# Building a nanobody interface on phosphoribosylformylglycinamidine cyclo-ligase

A single histidine gave this site its character. It was the only one in the patch, it lay beside a lysine, and it offered a binder both an aromatic face and polar atoms. The target was phosphoribosylformylglycinamidine cyclo-ligase from Gammaproteobacteria, an enzyme of purine biosynthesis, and the sequence used may be one domain of it. The binder was a nanobody. Complexes and verdicts alike were computed, each mutant being judged on its modelled interface with the target, and nothing was measured.

Target sequence: MKKNKNRLTYKKSGVDIAKASSLISVLKDKRKRSGVLSGIGGFASLFAIDNKKYKNPVIVCGTDGVGTKLKLATLLNQHNSIGQDLLAMCVNDVITTGADPILFLDYLATGSINLKIHKTVLKGIKSACDKHNFILIGGETAEMPGMYSKNDYDLAGFCVGLVDKKNILIKKM

Starting nanobody: QVQLVESGGGLVQVGGSLRLSCVVSGSDSNLLYIGWYRQAPGKRREMVADIDIADRTEYAGSVKGRFTISRDNAKKTSYLQMNNVKPEDTGVYYCRLLRGGVYWGQGTQVTVSS

Residues were numbered sequentially along each chain. The histidine was H132 of the target. In the starting model, the binder's N30 and L32 (CDR1) and I53 (CDR2) all met it. I53 also lay on A88, V91 and F134, while D52 hydrogen-bonded to N92. In CDR3, L98 and V102 covered L169, and G100 and G101 paired backbone to backbone with G98.

## I to A at position 53

This CDR2 mutation cut a branched aliphatic side chain down to a methyl group. A large predicted loss followed, and the starting design stayed the running best. I53 had packed against the target's A88, V91, H132 and F134, whereas the mutant had no reliably modelled placement. Alanine was probably too small to cover this largely nonpolar patch.

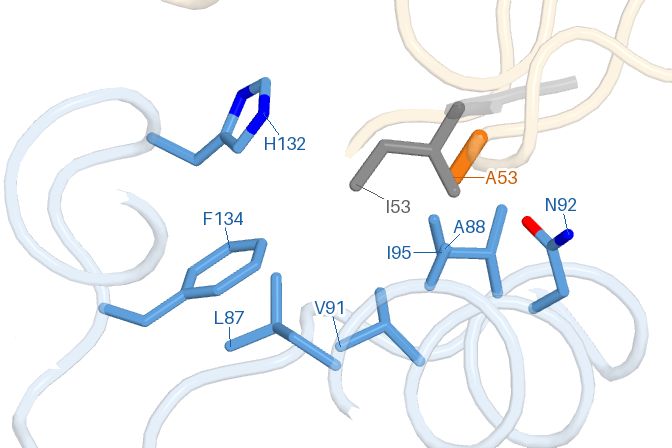
Close-up of I53A, modelled onto the earlier design's pose, with the old side chain in gray, the new one in orange and target residues L87, A88, V91, N92, I95, H132 and F134 in blue. These views use one predicted model apiece and draw its polar contacts as dashes; the description keeps to bonds found in a majority of the models.

## R to L at position 56

Near the end of CDR2, a long, positively charged side chain was exchanged for a nonpolar one. Predicted binding was essentially unchanged, so the mutation was not carried forward. Neither R56 nor L56 held a steady contact with the target, which fits the flat result. The only listed difference was elsewhere: the binder's R99 came close to the target's K53, a pairing of like charges.

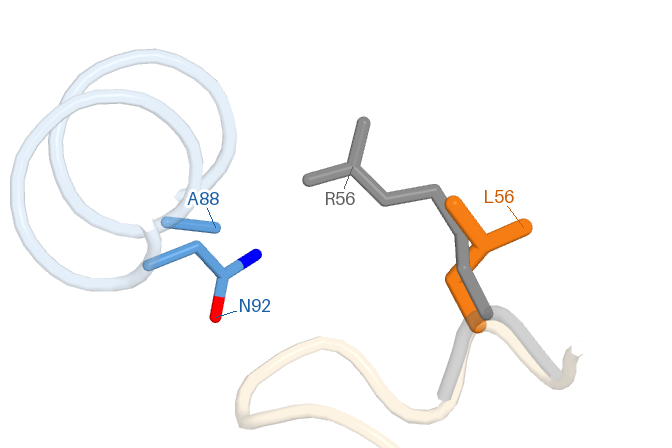
Close-up of R56L, with target residues A88 and N92.

## V to E at position 102

Here a nonpolar CDR3 residue gave way to an acidic one. The mutant showed a predicted gain and became the running best. V102 had packed on the target's L169; E102 kept that contact and added a salt bridge with K172. Y33 lost its contact with T96 in exchange. Opposite charges offer a plausible reason for the gain, since this edge of the target carries lysines.

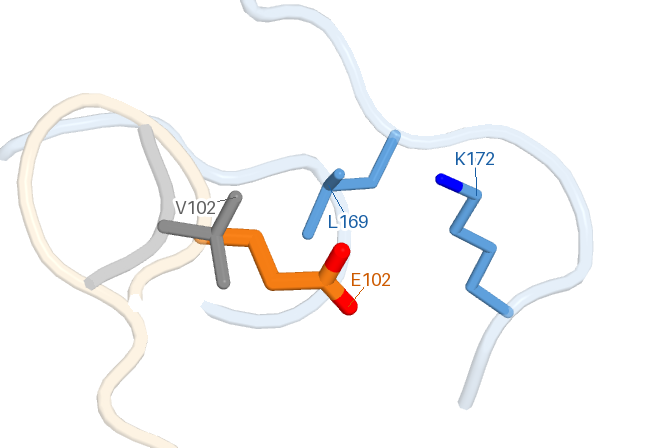
Close-up of V102E, with target residues L169 and K172.

## I to S at position 53 with E to Q at position 102

This double mutant put a small polar residue in CDR2 and removed the negative charge just introduced in CDR3. It was expected to hurt binding badly, and the running best was kept. Before the change, I53 covered A88, V91, H132 and F134, and E102 touched L169 and bridged to K172. Afterwards neither new residue had a dependable modelled position. Serine is a poor substitute for a nonpolar side chain, and I53A alone had also brought a large predicted loss, but the share due to each mutation here cannot be separated.

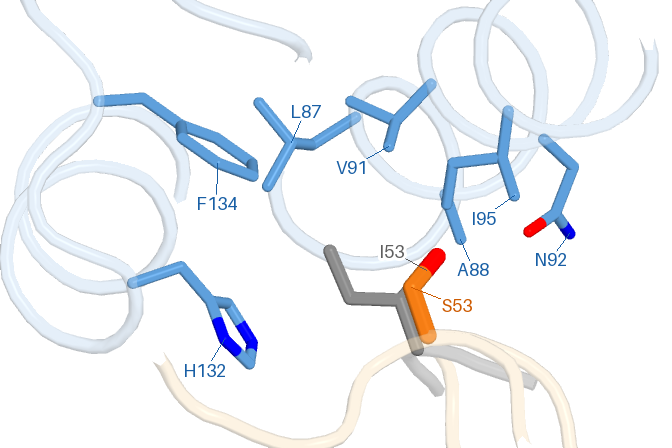
Close-up of I53S, modelled onto the earlier design's pose, with target residues L87, A88, V91, N92, I95, H132 and F134.

## D to M at position 52

An acidic CDR2 residue was replaced by a long, flexible, nonpolar one. This was a predicted gain, and M52 joined E102 in the running best. D52 had hydrogen-bonded to the target's N92 and packed on it; M52 gave up the hydrogen bond but packed on both N92 and T96. Around it, the backbone of I53 gained a hydrogen bond to N92, A54 reached Q84 and R56 reached A88, while N30 lost its hydrogen bond to H132. The broader nonpolar contact of methionine may have outweighed the polar contacts lost.

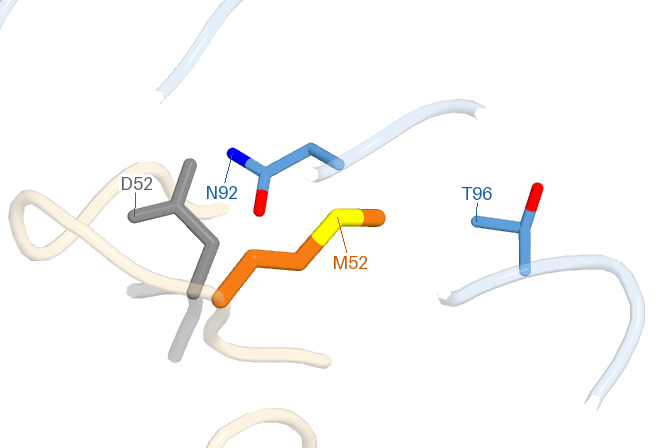
Close-up of D52M, with target residues N92 and T96.

## N to E at position 30 with I to S at position 53

This pair placed a negative charge in CDR1 and a small polar residue in CDR2. The predicted loss was large, and the running best stood. N30 had used its side chain to hydrogen-bond to the backbone of the target's K131, and I53 had packed on L87, A88, V91 and H132. Neither replacement was placed with any confidence. Losing nonpolar cover at position 53 probably contributed, but nothing here shows what N30E would do alone.

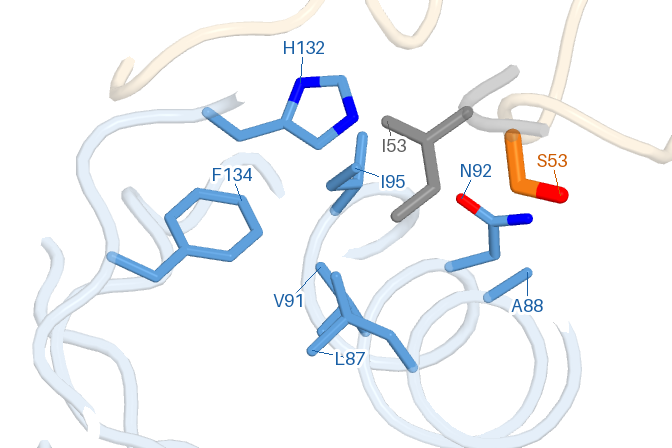
Close-up of I53S, modelled onto the earlier design's pose, with target residues L87, A88, V91, N92, I95, H132 and F134.

## G to S at position 101

In CDR3, a residue with no side chain received a small polar one. The mutant was predicted to bind less well and was set aside. S101 preserved the backbone-to-backbone hydrogen bond with the target's G98, so the loss did not arise there. Two contacts vanished elsewhere, R56 on A88 and L98 on T96. Even a small side chain may be unwelcome at this position, though the contacts do not prove it.

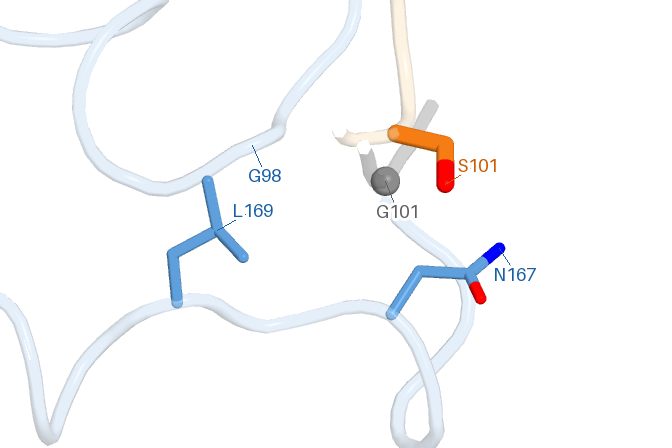
Close-up of G101S, with target residues G98, N167 and L169.

## M to G at position 52 with G to T at position 100

One mutation stripped the side chain from CDR2's M52, and the other added a branched, hydroxyl-bearing one to CDR3. Together they gave a predicted loss, leaving the running best in place. M52 had packed on N92 and T96, but G52 made only marginal contact with N92. T100 formed a side-chain hydrogen bond to the target's D100 and kept a backbone one, yet lost the backbone bonds to G98 and N167. Y33 and I53 picked up contacts on N92, and Y33 also on T96, while L32 lost P101 and L98 lost L169. Both mutations removed something useful, so the loss cannot be assigned to either.

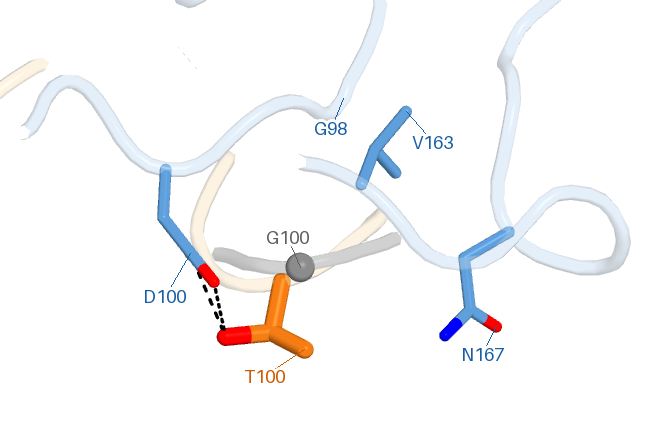
Close-up of G100T, with target residues G98, D100, V163 and N167.

## I to L at position 53

This CDR2 mutation kept the side chain's size and nonpolar character and changed only its branching. It brought a predicted gain, and L53 entered the running best alongside M52 and E102. L53 held the same contacts as I53: packing on L87, A88, V91 and H132, and a backbone hydrogen bond to N92. N30 regained its hydrogen bond to H132, while A54 lost Q84 and R56 lost A88. The restored hydrogen bond may have helped, but the contacts do not clearly explain the gain.

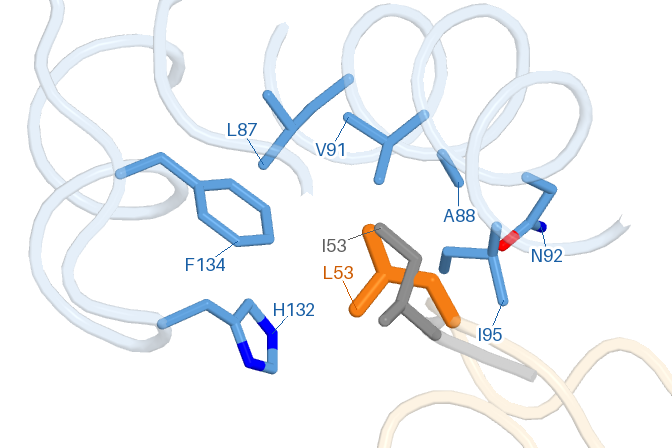
Close-up of I53L, with target residues L87, A88, V91, N92, I95, H132 and F134.

## L to W at position 98 with G to S at position 100

Both changes fell in CDR3: a large aromatic residue for an aliphatic one, and a small hydroxyl-bearing side chain for none. The double mutant was expected to help, and both mutations were carried forward. L98 had packed on the target's I95, T96 and L169; W98 kept the latter two. S100 retained every backbone hydrogen bond of G100, to G98, D100 and N167, and added one from its side chain to D100. Y33 regained T96 as M52 lost it. A hydroxyl suits an acidic neighbour, which may explain part of the gain, but the two mutations were not tested apart.

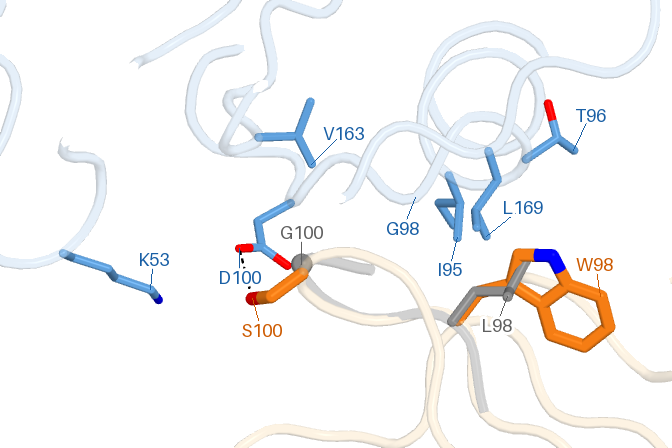
Close-up of L98W and G100S, with target residues K53, I95, T96, G98, D100, V163 and L169.

## Y to N at position 33 with G to L at position 101

An aromatic CDR1 residue became a small polar one, and a bulky aliphatic side chain was added in CDR3. The pair was expected to hurt severely, and the running best did not change. Y33 had packed on the target's I95 and T96, and G101 had paired through its backbone with G98. No trustworthy placement emerged for either new residue. Lost aromatic cover and added bulk are both plausible causes, and the pair does not distinguish them.

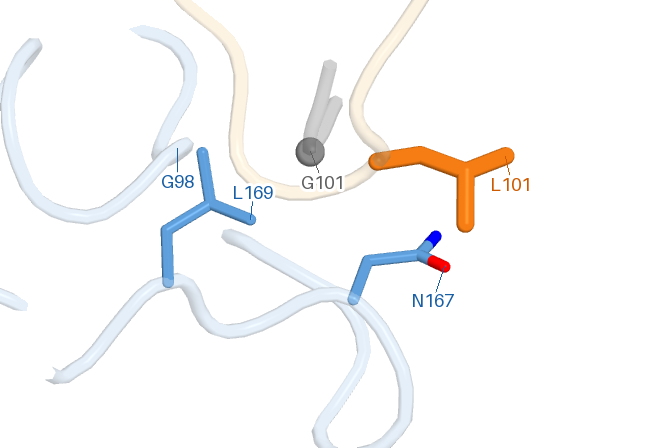
Close-up of G101L, modelled onto the earlier design's pose, with target residues G98, N167 and L169.

## L to F at position 53

CDR2's leucine was enlarged to an aromatic ring. The result was a predicted loss, and L53 remained. F53 retained all the contacts of L53 and even added F134, but L32 lost its packing on H132. The ring may be too bulky to sit here without disturbing its neighbours. The list of contacts alone would not have foretold the loss.

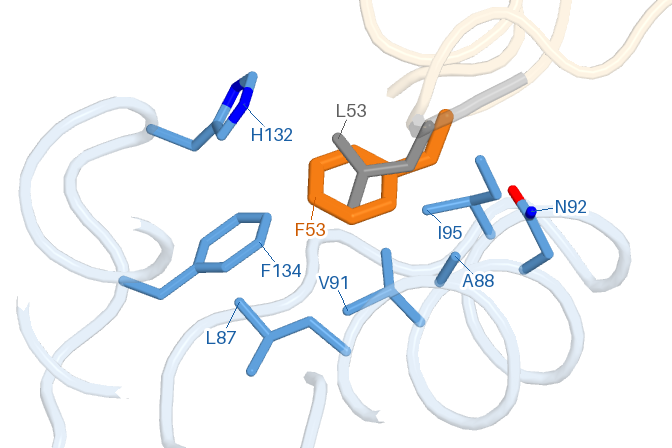
Close-up of L53F, with target residues L87, A88, V91, N92, I95, H132 and F134.

## N to F at position 30

In CDR1, a compact polar side chain was replaced by a large nonpolar ring. A large predicted loss resulted, so N30 was retained. The asparagine had hydrogen-bonded to the backbone of the target's K131 and to H132. F30 packed on H132 but could form neither bond with its side chain, and stacking against the histidine evidently did not compensate in the model.

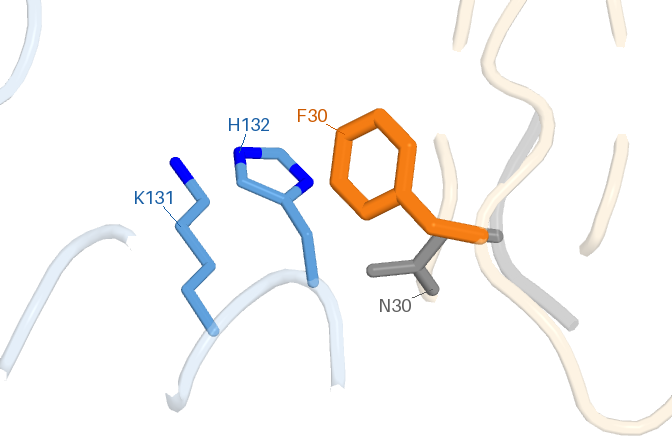
Close-up of N30F, with target residues K131 and H132.

## S to L at position 100

The CDR3 serine was exchanged for a larger, nonpolar residue. Predicted binding fell sharply, and S100 stayed. L100 kept its backbone hydrogen bonds to G98 and N167 but lost both the backbone and the side-chain bonds to the target's D100, merely packing on it instead. W98 also lost T96. An aliphatic side chain is a poor partner for a charged aspartate, which probably accounts for part of the loss.

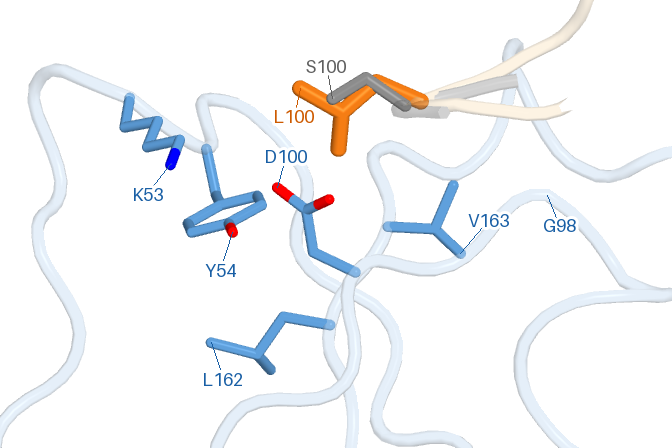
Close-up of S100L, with target residues K53, Y54, G98, D100, L162 and V163.

## G to Q at position 101

This mutation gave the CDR3 glycine a long polar side chain. The predicted loss was large, and the running best held. Q101 made only a glancing contact with N167 and lost the backbone pairing with the target's G98, as did S100 next to it. L32 lost I95 and W98 lost T96. A new salt bridge between the binder's D50 and the target's K171 did not make up the difference. The side chain's size may have pushed the loop away from G98.

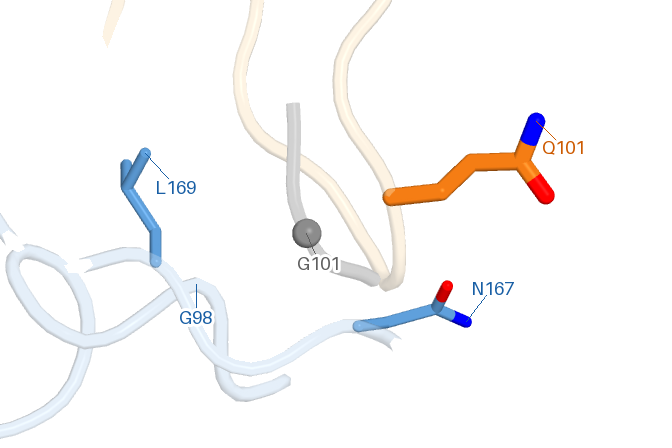
Close-up of G101Q, with target residues G98, N167 and L169.

## R to L at position 96 with S to V at position 100

Two CDR3 residues became aliphatic, one losing a positive charge and the other a hydroxyl. The pair was expected to hurt greatly, and neither mutation was adopted. R96 had only grazed L169, and L96 had no steady contact. V100 packed on the target's D100 but lost all the hydrogen bonds of S100, and G101 lost its pairing with G98. L32 and W98 also lost I95 and T96 respectively, while M52 gained T96. The loss of polar contact at position 100 is the likelier cause, though R96L was never isolated.

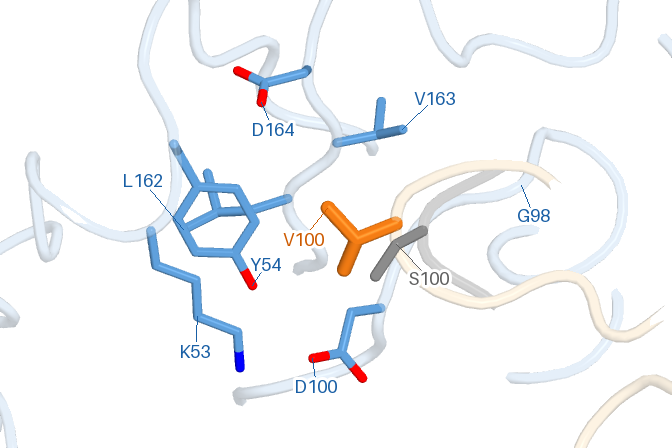
Close-up of S100V, with target residues K53, Y54, G98, D100, L162, V163 and D164.

## The best design

The overall best was the mutant that introduced W98 and S100, which also carried M52, L53 and E102. Its predicted advantage over the starting design was large, and its interface was modelled with confidence. E102 still packed on L169, although its salt bridge with K172 was not among the contacts of this complex.

Best nanobody: QVQLVESGGGLVQVGGSLRLSCVVSGSDSNLLYIGWYRQAPGKRREMVADIMLADRTEYAGSVKGRFTISRDNAKKTSYLQMNNVKPEDTGVYYCRLWRSGEYWGQGTQVTVSS

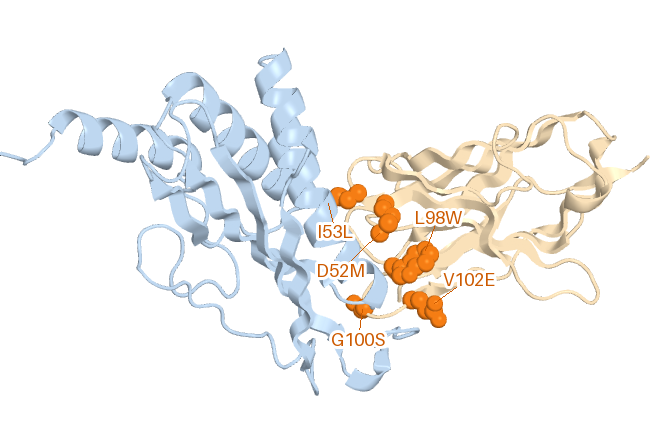
The whole final complex, with the target in pale blue, the binder in pale orange and the side chains that differ from the start shown as orange spheres.

## What this target wants from a binder

The predictions favor a nonpolar, medium-sized side chain at position 53, over A88, V91 and H132. Leucine did best and isoleucine served, while alanine and phenylalanine lost; serine failed only in pairs. Position 52 favors methionine over aspartate beside N92. At position 30, asparagine's hydrogen bonds to K131 and H132 are worth protecting from a nonpolar ring.

In CDR3, position 100 appears to want a small polar residue facing D100. Leucine lost heavily there, and valine did so in a pair. Threonine's loss came together with M52G, so it remains unsettled. Position 101 is best left as glycine: serine and glutamine each lost alone. An acidic residue at position 102 is favored near the lysines, though its salt bridge may not be constant. Tryptophan at position 98 and tyrosine at position 33 look useful over T96, but both were tested only in pairs. Above all, the predictions advise against shrinking the nonpolar contact at position 53, crowding the backbone pairing with G98, or placing aliphatic side chains against D100.